Designing a minibinder against a bacterial sensor protein

The target was a bacterial sensor protein, or possibly one domain of it, with this sequence: MNKIEKTGPLSFLVVDDEVSMCKTHKEICGHFFPSSEFAYVFNGSEALEILGQRRFDVLITDFSMRGMDGITLLESISDNHPMMIKIIFLGAELEEKNSKRVKKLGGVKIFQKPDVMSMWRQIRAICGGE

The starting design was a minibinder of 89 residues: KKVEYGVIPAKDKKAAKKFVKKVEKKLKKKLKGYKVKATPYGSEDDSAPPFKPSGKVDVTVNGVTVSFSDFDPSKDYFLFQLQIELEPQ

Co-folded model of the target and the binder:
Amino acid sequence: MNKIEKTGPLSFLVVDDEVSMCKTHKEICGHFFPSSEFAYVFNGSEALEILGQRRFDVLITDFSMRGMDGITLLESISDNHPMMIKIIFLGAELEEKNSKRVKKLGGVKIFQKPDVMSMWRQIRAICGGE
Amino acid sequence: KKVEYGVIPAKDKKAAKKFVKKVEKKLKKKLKGYKVKATPYGSEDDSAPPFKPSGKVDVTVNGVTVSFSDFDPSKDYFLFQLQIELEPQ
């Protein structure tokens, strides 16, 4: 496979309808990846729009969102973003049917709210030279 | 009932716990229609890279911002997570 090396700054997209969570992600991201580009949107429709305009290295999405949920979002983009790291940040455990949907997508990482620091530590391990 | 999140800088876990109490105190003054509880949350260690704060630190909860500026810019700090529970009264 290609090296997980990038010559420019990493770019992160967060999709979560809670502004305090988005700001928390942004603050932590700025400390782990000081040169990174960071964007956040509040729903799946906005996420689809920005993903159609720009490429991101990492997508972090909530599952429980009004309208398009996080799994539906990932299903919608899976063929167009093969190199993007895809993360679901859950407030509750997935029901079996939804767990199967995520497994079918492949390559999706799951983390539990509200432990934002644990998630970002693992992102740094993946992206920061490991 | 509503749960919100934030981050704060501190030199170690002991300092982080004290700082979380300061955040709670300031939020209680500004969120008078709410019962406010702030607690340290997340992993037990300070594994985020250390940094030197450049000035003010803001914590925003439910549209309300509280600010802190008493950091030593010559010293290393670690980033700690906090959880804030809001309960309307």

The site on the target was mostly helical. It took in residues from Ser20 to Phe32 and from Val116 to Arg124, along with the loop residues Pro114 and Asp115. All structures and binding effects here were computed, not measured. A script chose each substitution and applied it to the running best.

The first step changed binder glutamine 81 to glutamate, in strand 6. Think of it as a predicted downgrade to binding. It put a negative charge on a side chain of similar size, but neither version could be placed reliably on the target, so no contact explained the result.

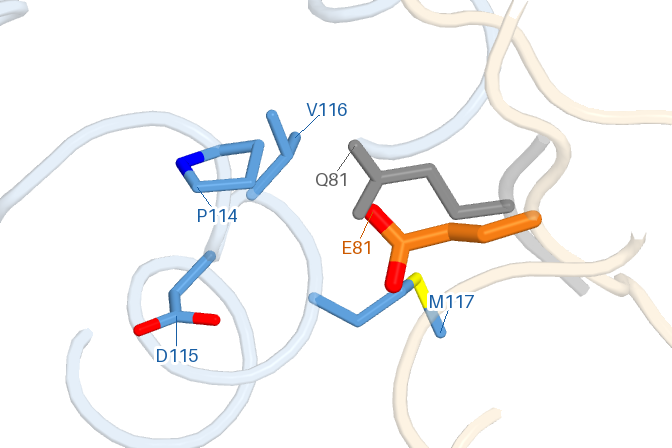
Glutamine 81 to glutamate, with the old side chain in gray, the new one in orange, and target Pro114, Asp115, Val116 and Met117 in blue. Only one of the repeated predictions is pictured each time, with dashes for its possible hydrogen bonds; the text goes by what most predictions agree on, which may be fewer bonds.

As a result of changing valine 7 to tyrosine, in binder strand 1, predicted affinity decreased. A compact branched side chain became a large aromatic one, and the binding mode stayed uncertain.

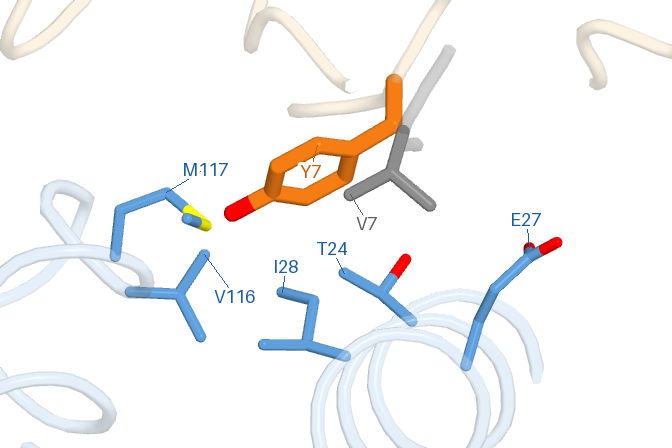
Valine 7 to tyrosine, with target Thr24, Glu27, Ile28, Val116 and Met117.

Carrying glutamine 81 to lysine, the binder was predicted to bind worse than the running best. There was still no dependable pose to interpret, but both charges had now fared worse at this position than the neutral amide.

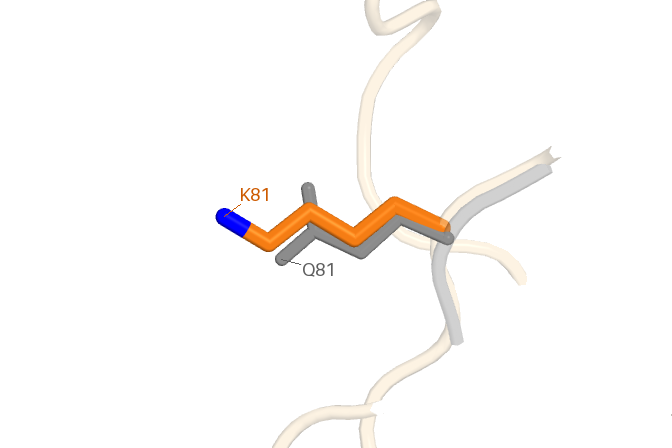
Glutamine 81 to lysine, with the old binder overlaid on the new pose.

The likely effect of leucine 79 to tyrosine, also in binder strand 6, was weaker binding in the model. Trading an aliphatic side chain for a bulkier, more polar ring left the placement unresolved, and the cause of the drop unknown.

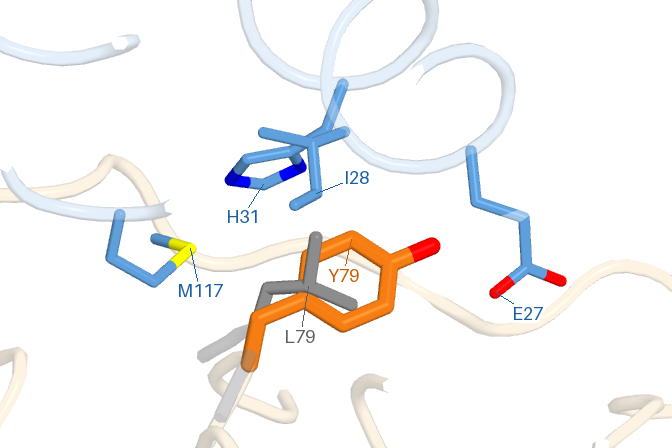
Leucine 79 to tyrosine, with target Glu27, Ile28, His31 and Met117.

Think of tyrosine 5 to proline, in binder strand 1, as another predicted downgrade. Proline lacks a backbone amide hydrogen and usually suits strands poorly, so it may have disturbed the fold. Neither version offered trustworthy contacts, and the starting design remained the running best.

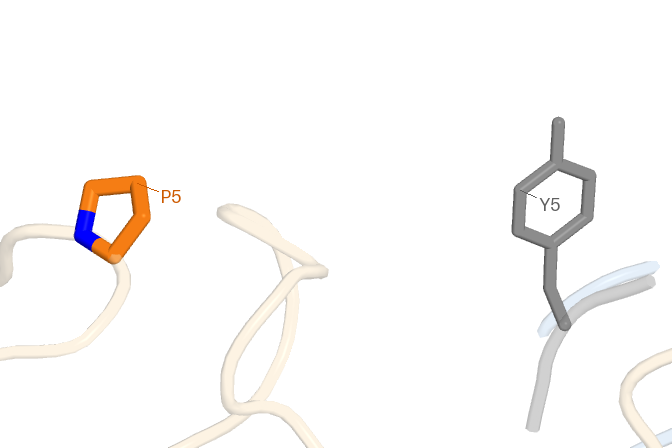
Tyrosine 5 to proline, with the old binder superimposed on the new pose.

As a result of changing proline 49 to aspartate, in a binder loop, predicted affinity increased greatly. The previously unplaced binder now had a credible pose, with its Asp49 just grazing target Arg124. A negative charge plausibly suited the patch around target Arg121 and Arg124, and removing proline may also have freed the loop, although so light a contact hardly explained the whole gain. This substitution was carried forward.

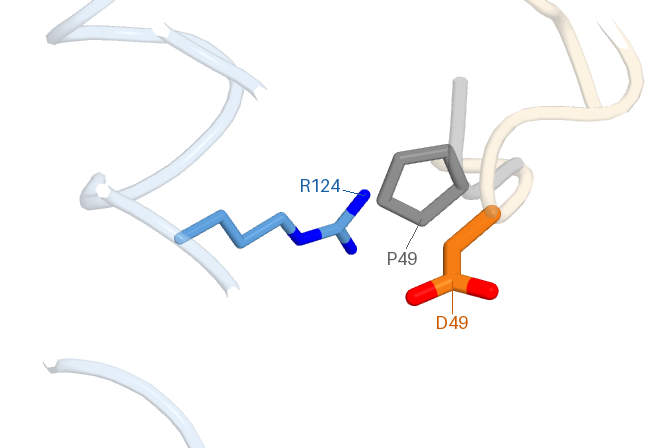
Proline 49 to aspartate, with target Arg124 and the old binder overlaid on the new pose.

Carrying valine 57 to threonine, in strand 4, the binder was predicted to bind better than the running best. Valine had only brushed target Glu27 and His31, whereas threonine rested against Glu27 and hydrogen bonded to His31. Threonine keeps valine's branched shape but swaps a methyl for a hydroxyl, which probably matched these polar neighbours better. Thr57 joined Asp49 in the running best.

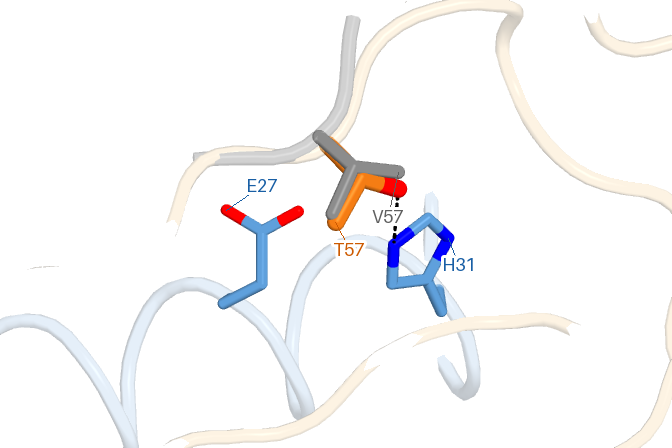
Valine 57 to threonine, with target Glu27 and His31.

The expected effect of aspartate 46 to asparagine, in a binder loop, was much weaker binding. Asp46 had made a backbone hydrogen bond to target Arg121, while Asn46 kept no lasting contact with the target. The substitution also removed a negative charge near that arginine, though one comparison could not establish whether either loss caused the drop.

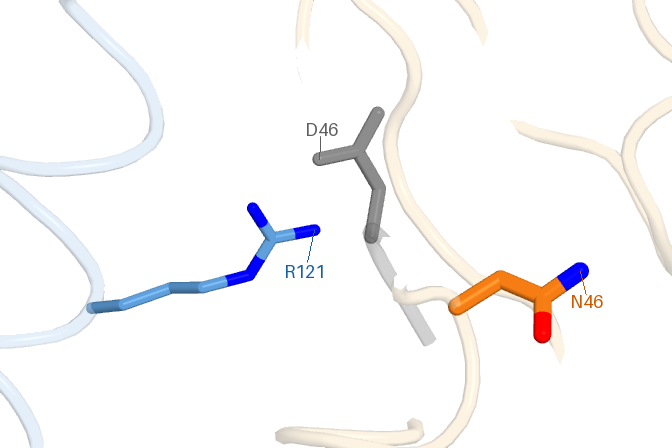
Aspartate 46 to asparagine, with target Arg121.

Think of aspartate 46 to glutamine as roughly neutral for predicted binding. Gln46 also lost the bond to target Arg121, and binder Gln81 lost its hydrogen bond to the backbone of target Val116. Since glutamine gave up the same charge and contact as asparagine, those losses alone could not explain why asparagine fared so badly. The running best kept Asp46.

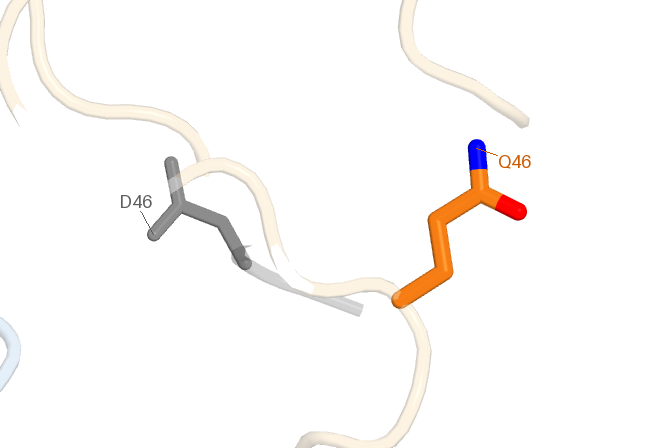
Aspartate 46 to glutamine, with the old binder laid over the new pose.

As a result of changing binder leucine 79 to histidine, computed affinity decreased sharply. Leucine had nestled against target Ile28, His31, Phe32 and Met117, and with histidine the binder no longer had a reliable pose. That patch was largely hydrophobic, so a polar ring was probably costly to bury there. The earlier tyrosine result was consistent with a preference for an aliphatic side chain.

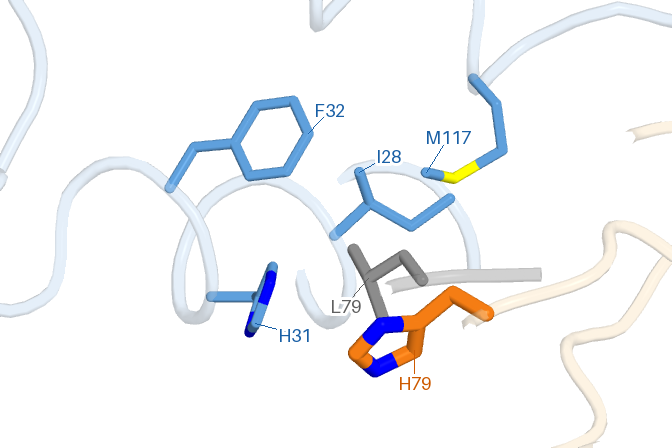
Leucine 79 to histidine, with target Ile28, His31, Phe32 and Met117.

Carrying phenylalanine 51 to leucine, in strand 3, the binder was predicted to bind much like the running best. Phenylalanine had leaned on target His31, and leucine kept that contact while also reaching target Phe32. An aromatic ring therefore seemed dispensable, but the extra contact brought no clear benefit and Phe51 stayed.

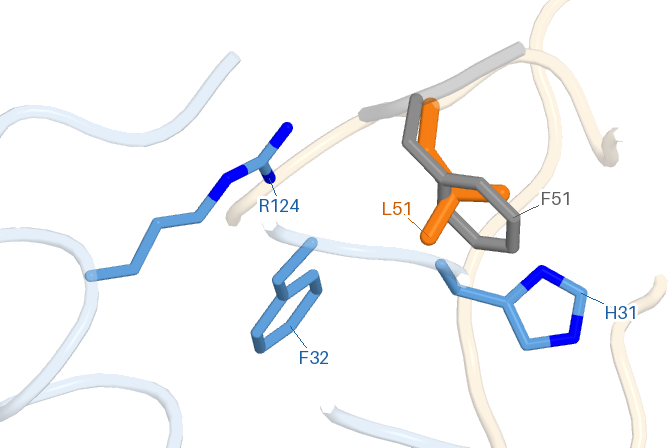
Phenylalanine 51 to leucine, with target His31, Phe32 and Arg124.

The modelled effect of lysine 56 to arginine, in a binder loop, was weaker binding. Lysine had lightly touched target Glu27 and His31, while arginine skimmed only Glu27. Elsewhere, binder Glu4 came to rest on target Ser20, and binder Asp49 gained a salt bridge with target Arg124. These contacts did not explain the decline, and Lys56 was retained.

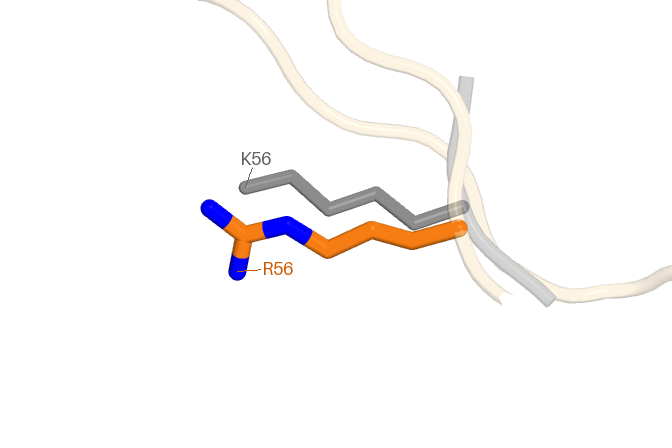
Lysine 56 to arginine in close-up.

Think of glycine 6 to valine, in binder strand 1, as a predicted upgrade to binding. Both residues made only glancing contact with target Thr24, but binder Asn62 gained a backbone hydrogen bond to target Ser20. Valine favors strands much more than flexible glycine does, so the benefit may have come indirectly from a steadier sheet. Val6 was carried forward with Asp49 and Thr57.

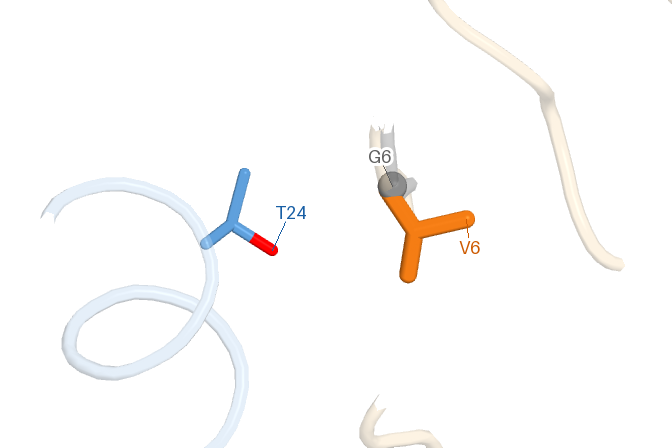
Glycine 6 to valine, with target Thr24.

As a result of changing binder phenylalanine 51 to serine, predicted affinity decreased. Serine still sat against target His31 and even hydrogen bonded to it, but binder Thr57 lost its own bond to that histidine. The hydroxyls may have competed for the same partner. Given that leucine had been tolerated, the loss of hydrophobic bulk was another plausible cost.

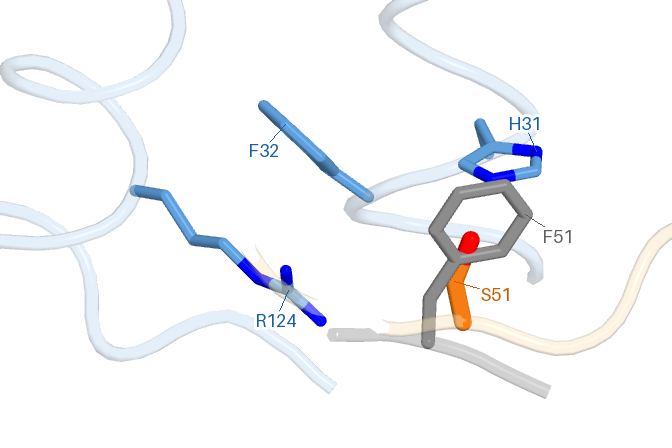
Phenylalanine 51 to serine, with target His31, Phe32 and Arg124.

Carrying threonine 57 to leucine, the binder was predicted to bind far worse than the running best. Leucine still lay against target Glu27 but had no hydroxyl to bond with target His31. Valine and leucine had now both fared worse than threonine, suggesting that this hydrogen bond mattered, although leucine's extra bulk may have added to the penalty.

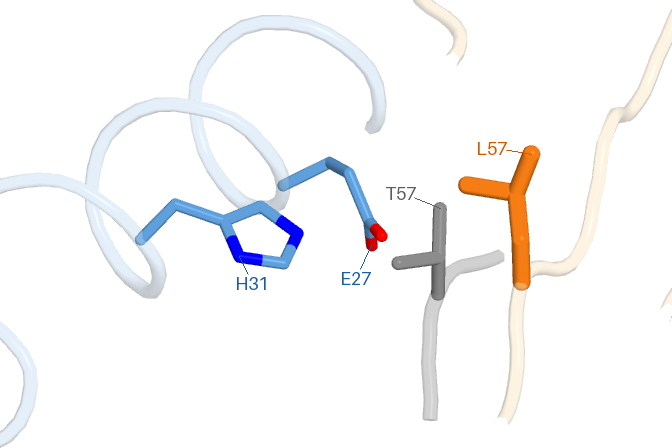
Threonine 57 to leucine, with target Glu27 and His31.

The expected effect of tyrosine 41 to tryptophan, in a binder loop, was that binding became neither clearly stronger nor weaker. Tyrosine had rested on target Pro114, and the larger ring extended to target Asp115 as well. Binder Gly63 also gained a backbone hydrogen bond to target Ser20. The added contacts gave no evident advantage, so Tyr41 stayed.

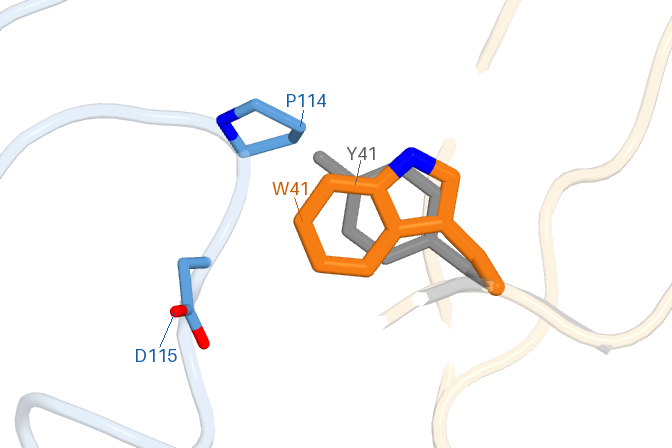
Tyrosine 41 to tryptophan, with target Pro114 and Asp115.

The best design overall combined proline 49 to aspartate, valine 57 to threonine and glycine 6 to valine. It had a confidently modelled interface and was predicted to bind far better than the start. Its sequence was: KKVEYVVIPAKDKKAAKKFVKKVEKKLKKKLKGYKVKATPYGSEDDSADPFKPSGKTDVTVNGVTVSFSDFDPSKDYFLFQLQIELEPQ

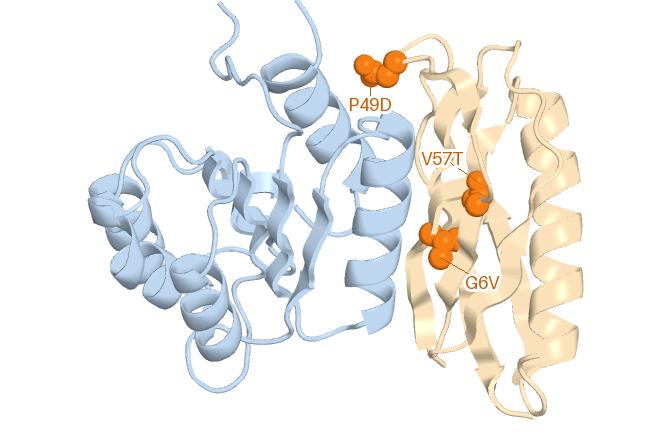
The whole final complex, with the target in pale blue, the binder in pale orange and the side chains that differ from the start as orange spheres.

Taken together, the predictions favored a hydrophobic patch flanked by well-matched polar groups. Binder Leu79 covered target Ile28, His31, Phe32 and Met117, with binder Val7 against target Glu27 and Ile28. Binder position 51 did best with a sizeable hydrophobic side chain, phenylalanine or leucine, beside target His31, while position 57 did best with threonine, whose hydroxyl could bond to that histidine. Binder Tyr5 and Tyr41 lay on target Pro114, with tryptophan also tolerated at 41, and the neutral binder Gln81 hydrogen bonded to the backbone of target Pro114 and Val116.

Near the target's arginines, the predictions favored aspartate at binder position 49. In the final model it packed against target Phe32 and Arg121, formed a salt bridge with Arg121 and, like binder Pro50, made a backbone hydrogen bond to target Arg124. They also favored valine over glycine at binder position 6, probably as support for the strand.

The binder substitutions to avoid, according to the predictions, were polar rings at 79, purely hydrophobic side chains at 57, serine at 51, asparagine at 46 and arginine at 56. Either charge at 81, proline at 5 and tyrosine at 7 were also disfavored, though these were tried only before the binder had a reliable pose.